Researcher: The target is Mobilization protein, with this sequence: MPKKQSSKEKILTVRVSQTQYKKIQDLAYIRSMNVTEYIRQTAVGNRIKPTVIEYPKEQTTIDDYNSNNDTNDWHEIIEQLKNDNETLKSNNQELQQHIHQLEDEIAQMRQENDVFHHLLQHFDSTAFLNFNTYRDDRPLKNAIKRLKEQ

The starting minibinder has this sequence: SGEDARELARNFREYKRKESRVRRDGEAKVAALEAAGDPLRAREFEIEAEHEIGRIWIRTQRLLTPVLDRQ

Predicted structure:
Amino acid sequence: MPKKQSSKEKILTVRVSQTQYKKIQDLAYIRSMNVTEYIRQTAVGNRIKPTVIEYPKEQTTIDDYNSNNDTNDWHEIIEQLKNDNETLKSNNQELQQHIHQLEDEIAQMRQENDVFHHLLQHFDSTAFLNFNTYRDDRPLKNAIKRLKEQ
Amino acid sequence: SGEDARELARNFREYKRKESRVRRDGEAKVAALEAAGDPLRAREFEIEAEHEIGRIWIRTQRLLTPVLDRQ
Repeated sequence: MPKKQSSKEKILTVRVSQTQYKKIQDLAYIRSMNVTEYIRQTAVGNRIKPTVIEYPKEQTTIDDYNSNNDTNDWHEIIEQLKNDNETLKSNNQELQQHIHQLEDEIAQMRQENDVFHHLLQHFDSTAFLNFNTYRDDRPLKNAIKRLKEQ
Repeated sequence: SGEDARELARNFREYKRKESRVRRDGEAKVAALEAAGDPLRAREFEIEAEHEIGRIWIRTQRLLTPVLDRQ
């Protein structure tokens, strides 16, 4: 039995190209994370949503923000954020529709599952015994009779 | 009818095992998605797990109906 050694952190080292590093840096930035944290969360399969930034409703132009430092890097980041936002909105709508459809199907299944619902209640209350206790369950017998007559 | 009772018990235990597995897997995945900051996808997966349990109910009812009909 290994003793509980203080489970200290492990260090992972990987080489990435400069282009890959820049991309990782940008992806961490829009999530308000440092690069190390972003890599750790992504590597373990966690998805972190970008931080939503809403500008004031007052008139704002891209030229005002870029007047001093119009660089390709900032323009690409802004465009990537806009594309990500539209993709998230579209995915959100699709997920909500899928959830709504599944909720409707679940409600239908619950209405149709009368026999099993009665049986399940009875069986659970007797744990390991106990089909014998259902013999005198008149609501269950009525549900079986009704199902048979379909 | 001893055979019928055993068949009923087997199918009911099988259902409980499947339900428990789906619930455990679903709860773990929902918690992971919520911790990752993806609550809408966590909600979708939660509902997908309930939907799968509903399908298991219907399949189990279909297996039990002939046995119950003989009672």

Modeller: Every structure and binding outcome here is a computed prediction, and none is an experimental measurement.

Researcher: What does A9Y, in the binder's first helix, do?

Modeller: Predicted affinity is about the same, so the starting design remains the reference, the best design so far. Ala9 has no consistent contact with the target, whereas the tyrosine reaches target Phe123. Elsewhere, binder Glu48 loses touch with target Leu102. An added aromatic contact need not bring a net gain.

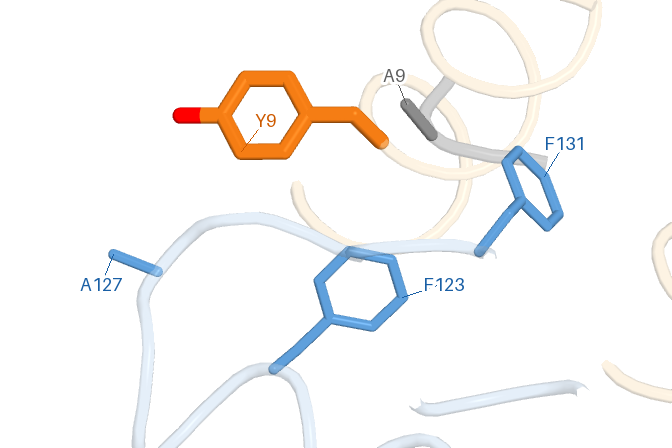
A9Y is shown near target Phe123, Ala127 and Phe131, with the old side chain gray, the new one orange and target residues blue. Here and below, any dashes link polar atoms that lie close in one sampled model; only those that persist from model to model count as bonds in the text.

Researcher: What about F12I, a turn further along that helix?

Modeller: It is computed to be favorable, and this mutant becomes the reference. Phe12 lies against target Phe116, Leu120 and Phe123, while isoleucine meets Leu119 and Phe123. Binder Trp57 also picks up target Leu120, although binder Glu48 and Gln61 let go of target Leu102 and Val115, respectively. A smaller hydrophobic side chain may fit more easily among these bulky neighbors.

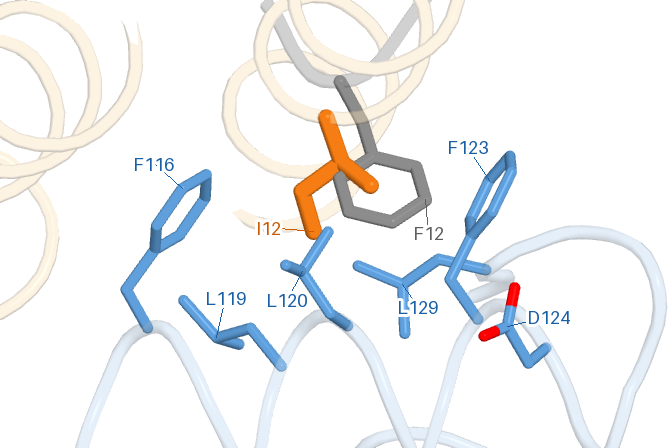
F12I is shown with target Phe116, Leu119, Leu120 and Phe123.

Researcher: How does L40E fare, in the binder's second helix?

Modeller: Predicted affinity is lower, so leucine stays. Leu40 rests against target Asn92, Leu95 and Gln96. The mutant cannot be placed on the target reliably, so its contacts are unknown. A plausible inference is that a charged carboxylate is a poor replacement for a nonpolar group covering target Leu95.

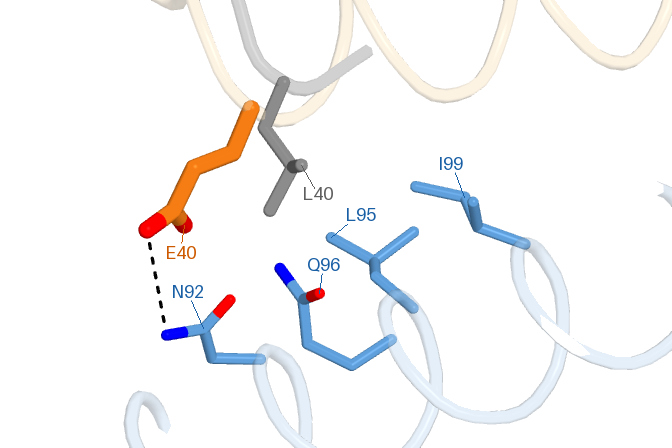
L40E is shown with target Asn92, Leu95, Gln96 and Ile99.

Researcher: And E44W, one turn along?

Modeller: The substitution is computed to be roughly neutral and is not kept. Both side chains touch target Leu95, His98 and Ile99. Tryptophan gives up the glutamate's hydrogen bond to His98, and binder Glu48 also loses contact with that histidine. The extra nonpolar surface may just offset those losses.

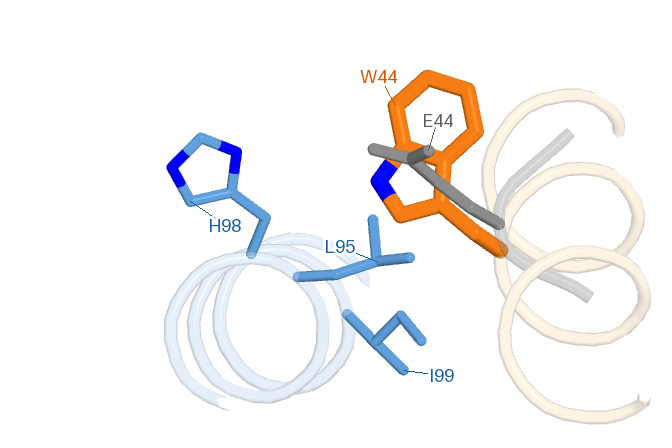
E44W is shown with target Leu95, His98 and Ile99.

Researcher: W57G removes a side chain from the second helix altogether. What happens?

Modeller: Predicted affinity is higher, and W57G joins F12I in the reference. Trp57 lies against target Phe116, His117 and Leu120, while glycine only grazes Asn113 and Phe116. The contacts do not explain the gain, and glycine usually destabilizes a helix. Perhaps the large indole crowds this part of the interface.

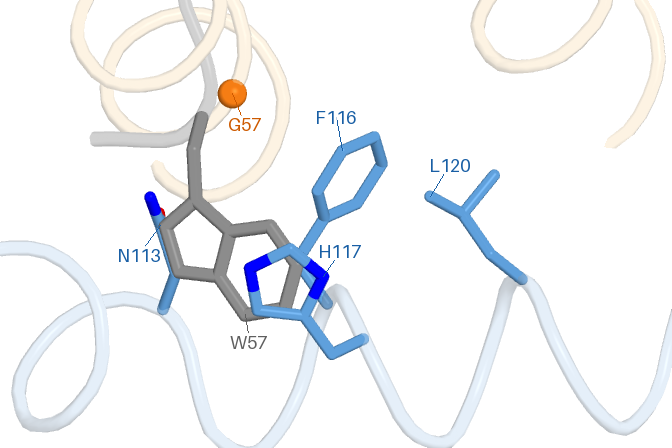
W57G is shown with target Asn113, Phe116, His117 and Leu120.

Researcher: What does L68S do, near the end of that helix?

Modeller: It is computed to be unfavorable, and the reference stands. Leu68 only brushes target Val115 and Ile144 at this stage. Serine touches target Tyr134 and hydrogen bonds to it, while binder Ile12 loses target Leu119. The new hydrogen bond may not repay the loss of leucine's nonpolar bulk or its stronger preference for a helix.

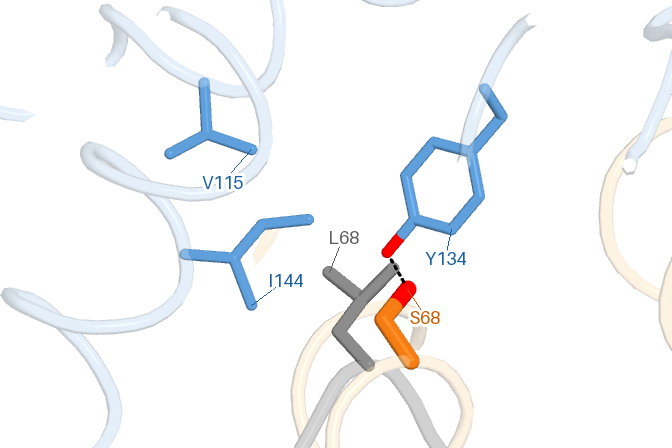
L68S is shown with target Val115, Tyr134 and Ile144.

Researcher: How about Q61F, also in the second helix?

Modeller: Predicted affinity is far higher, and the reference now carries F12I, W57G and Q61F. Gln61 hydrogen bonds to the backbone of target Glu112 and Phe116 and touches Asn113 and Phe116. Phenylalanine forgoes those bonds and settles among target Glu112, Val115, Phe116, Leu119, Ile144 and Leu147. That largely hydrophobic pocket probably suits an aromatic ring much better than a polar amide.

Other contacts rearrange too. Binder Leu8 gains target Phe123, binder Ile12 trades target Leu119 and Phe123 for Leu120, binder Glu48 regains target Leu102, and binder Ala5 leaves target Phe131.

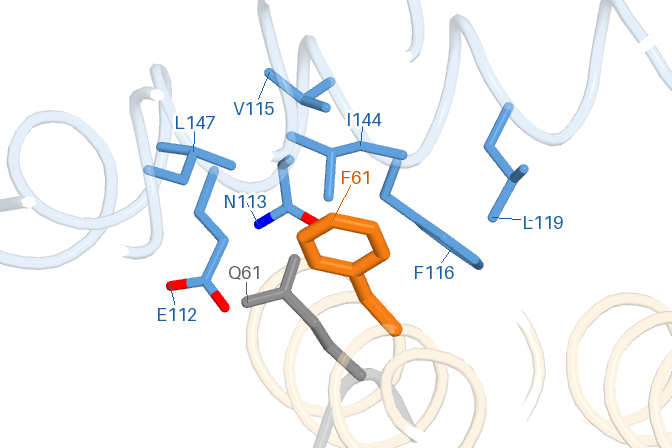
Q61F is shown with target Glu112, Val115, Phe116, Leu119, Ile144 and Leu147.

Researcher: Back in the first helix, what is the effect of Y15I?

Modeller: This mutant has lower predicted affinity and is set aside. Tyr15 leans on target Phe116 and Leu120, but isoleucine makes no lasting contact, probably because it is too short. Binder Asp4 and Leu8 lose target Phe131, and Leu8 also loses target Leu129. New contacts from binder Ile12 to target Phe123 and Ala127, and a hydrogen bond from binder Arg13 to the backbone of target Thr126, apparently do not compensate.

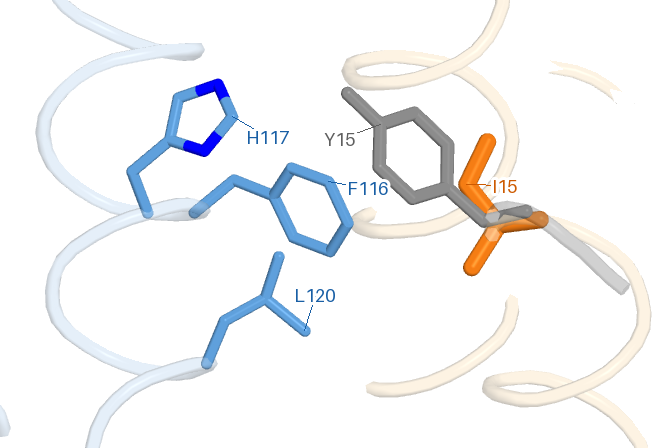
Y15I is shown with target Phe116, His117 and Leu120.

Researcher: E44Y puts a different ring at binder position 44. How does it compare?

Modeller: Predicted affinity is essentially unchanged, so Glu44 remains. Tyrosine keeps target Leu95 and Ile99 and adds Leu102, but gives up His98 and its hydrogen bond. Binder Glu48 loses target His98 and Leu102. With glutamate, tryptophan and tyrosine all comparable, this position seems tolerant.

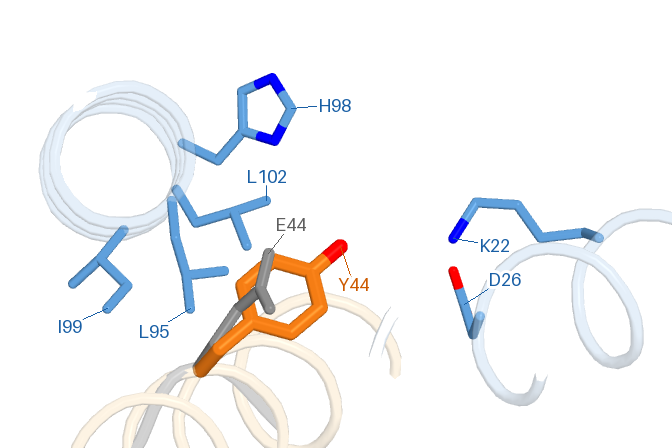
E44Y is shown with target Leu95, His98, Ile99 and Leu102, with the old binder laid onto the new pose.

Researcher: What about I47S, in the second helix?

Modeller: It is computed to be strongly unfavorable, and isoleucine is retained. Ile47 sits against target Leu102 and Glu103, whereas serine holds no stable contact. The binder shifts on the target, with binder Leu40 losing target Leu95 and Gln96, and binder Arg43 losing target Ile99. This suggests that Ile47 is a hydrophobic anchor that keeps neighboring turns in place, a job a small polar side chain cannot do.

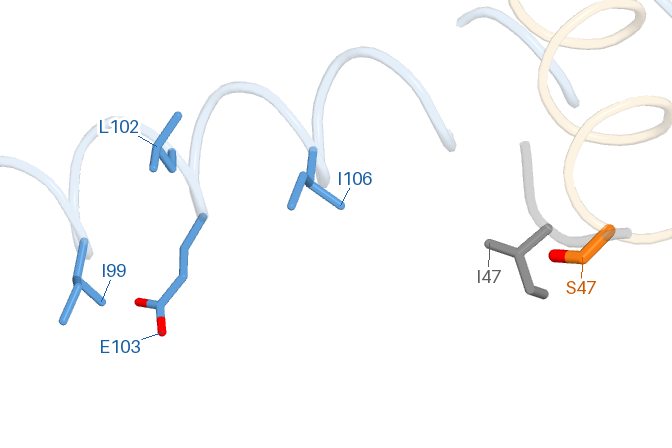
I47S is shown with target Ile99, Leu102, Glu103 and Ile106.

Researcher: And L8K, in the first helix?

Modeller: Predicted affinity is lower, so the reference keeps Leu8. The leucine nestles among target Phe123, Phe131 and the loop residue Leu129, while lysine finds no steady partner. Its charge is probably unsuited to that oily patch. Binder Ile12 gains target Phe123, but binder Asp4, Phe61 and Leu68 lose target Phe131, Ile144 and Tyr134, respectively.

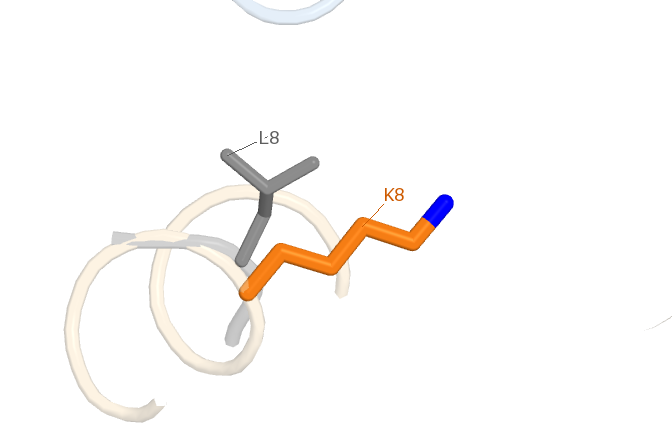
L8K is shown with the old binder laid onto the new pose and no target residue close enough to draw.

Researcher: Returning to binder position 68, what does L68H do?

Modeller: The substitution is computed to be unfavorable and is not carried forward. In the current reference, Leu68 contacts target Leu119 and Tyr134, while histidine makes no persistent contact. Binder Asp4 and Leu8 lose target Phe131, and target Phe123 passes from binder Leu8 to Ile12. Serine and histidine are both more polar and less helix-friendly than leucine, and either property could explain the two results.

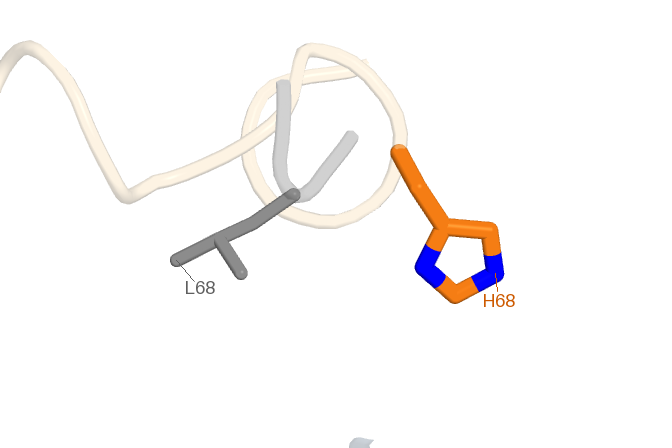
L68H is shown with the old binder laid onto the new pose, with no target residue near enough to appear.

Researcher: How does I58V fare, in the second helix?

Modeller: Predicted affinity stays about level, and the reference is unchanged. Valine touches target Met109 and Glu112 just as isoleucine does, although binder His51 loses its contact with that methionine. Isoleucine's extra carbon appears to matter little.

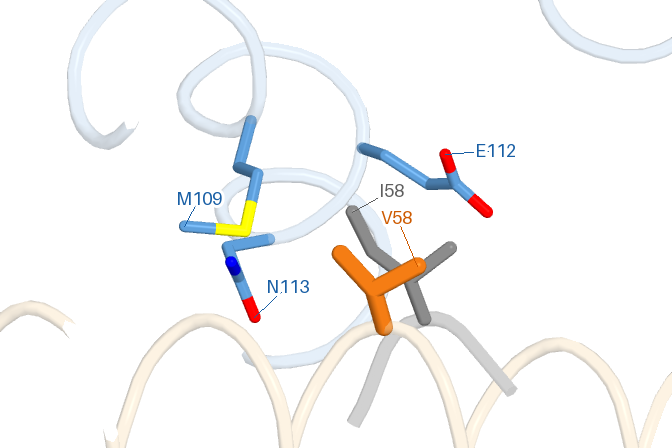
I58V is shown with target Met109, Glu112 and Asn113.

Researcher: What about R55K, a turn earlier?

Modeller: It is computed to be about neutral, so Arg55 stays. Either side chain lies against target Met109, probably through the long aliphatic stem they both have. Binder Leu8 loses target Leu129 and binder His51 loses its packing against target Glu105, with no evident net cost.

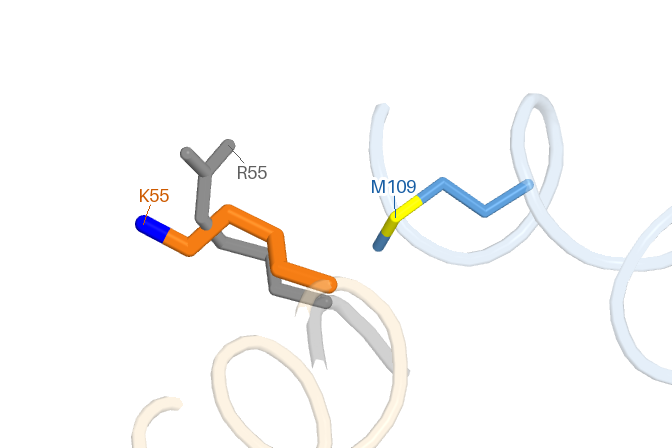
R55K is shown with target Met109.

Researcher: What happens with F61D?

Modeller: Predicted affinity is far lower, and Phe61 is kept. The ring spans the pocket that includes target Val115, Leu119, Ile144 and Leu147, whereas aspartate merely skims Phe116. Binder Leu64 gains target Phe116, but the salt bridge from binder Asp69 to target Lys148 breaks, and binder Leu8 and Gln71 lose target Phe131 and Tyr134, respectively. Together with the glutamine comparison, this suggests that the pocket needs nonpolar bulk.

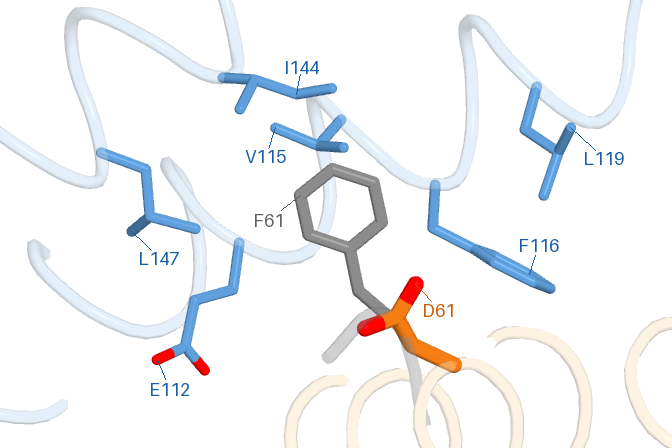
F61D is shown with target Glu112, Val115, Phe116, Leu119, Ile144 and Leu147.

Researcher: And I58L?

Modeller: There is little change in predicted affinity, so Ile58 remains. Leucine keeps the contacts with target Met109 and Glu112 and adds Asn113. Isoleucine, valine and leucine perform alike, so the exact shape of this aliphatic side chain seems unimportant.

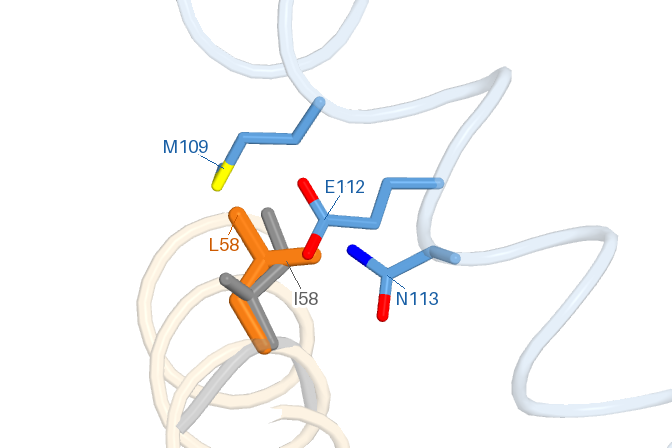
I58L is shown with target Met109, Glu112 and Asn113.

Researcher: Which design is best overall?

Modeller: The mutant combining F12I, W57G and Q61F, whose predicted affinity is far higher than that of the start. Its sequence is: SGEDARELARNIREYKRKESRVRRDGEAKVAALEAAGDPLRAREFEIEAEHEIGRIGIRTFRLLTPVLDRQ

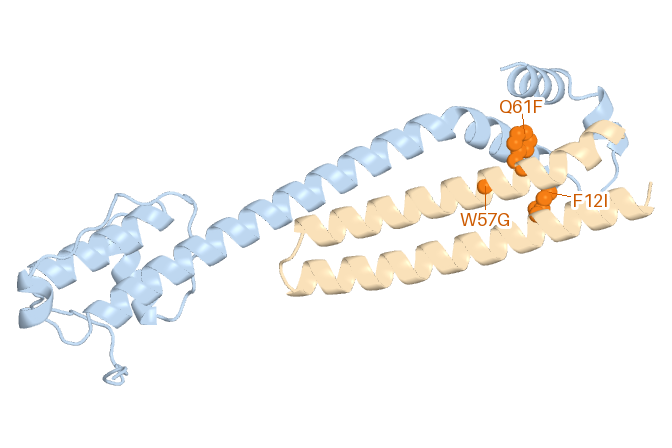
The whole final complex is shown with the target pale blue, the binder pale orange and the side chains that differ from the start as orange spheres.

Researcher: What does this target want from a binder?

Modeller: The predictions favor hydrophobic anchors spread along the binder's second helix. The clearest are Phe61, in the pocket of target Val115, Phe116, Leu119, Ile144 and Leu147, and Ile47, against target Leu102. Leucines at binder positions 40 and 68 support either end. On the first helix, they favor Leu8 against target Phe123, Leu129 and Phe131, and the long aromatic reach of Tyr15 toward target Phe116 and Leu120.

Bulk is not favored everywhere: isoleucine is preferred to phenylalanine at binder position 12, and glycine to tryptophan at 57. Binder positions 9, 44, 55 and 58 tolerate the substitutions tried. Modelled salt bridges join binder Lys16, Arg43, Arg62 and Asp69 to target Asp124, Glu103, Glu112 and Lys148, respectively, though no mutant isolates their value. The predictions argue against shortening binder Tyr15 to isoleucine, and against polar or charged side chains at binder positions 8, 40 and 68 and, above all, at 47 and 61.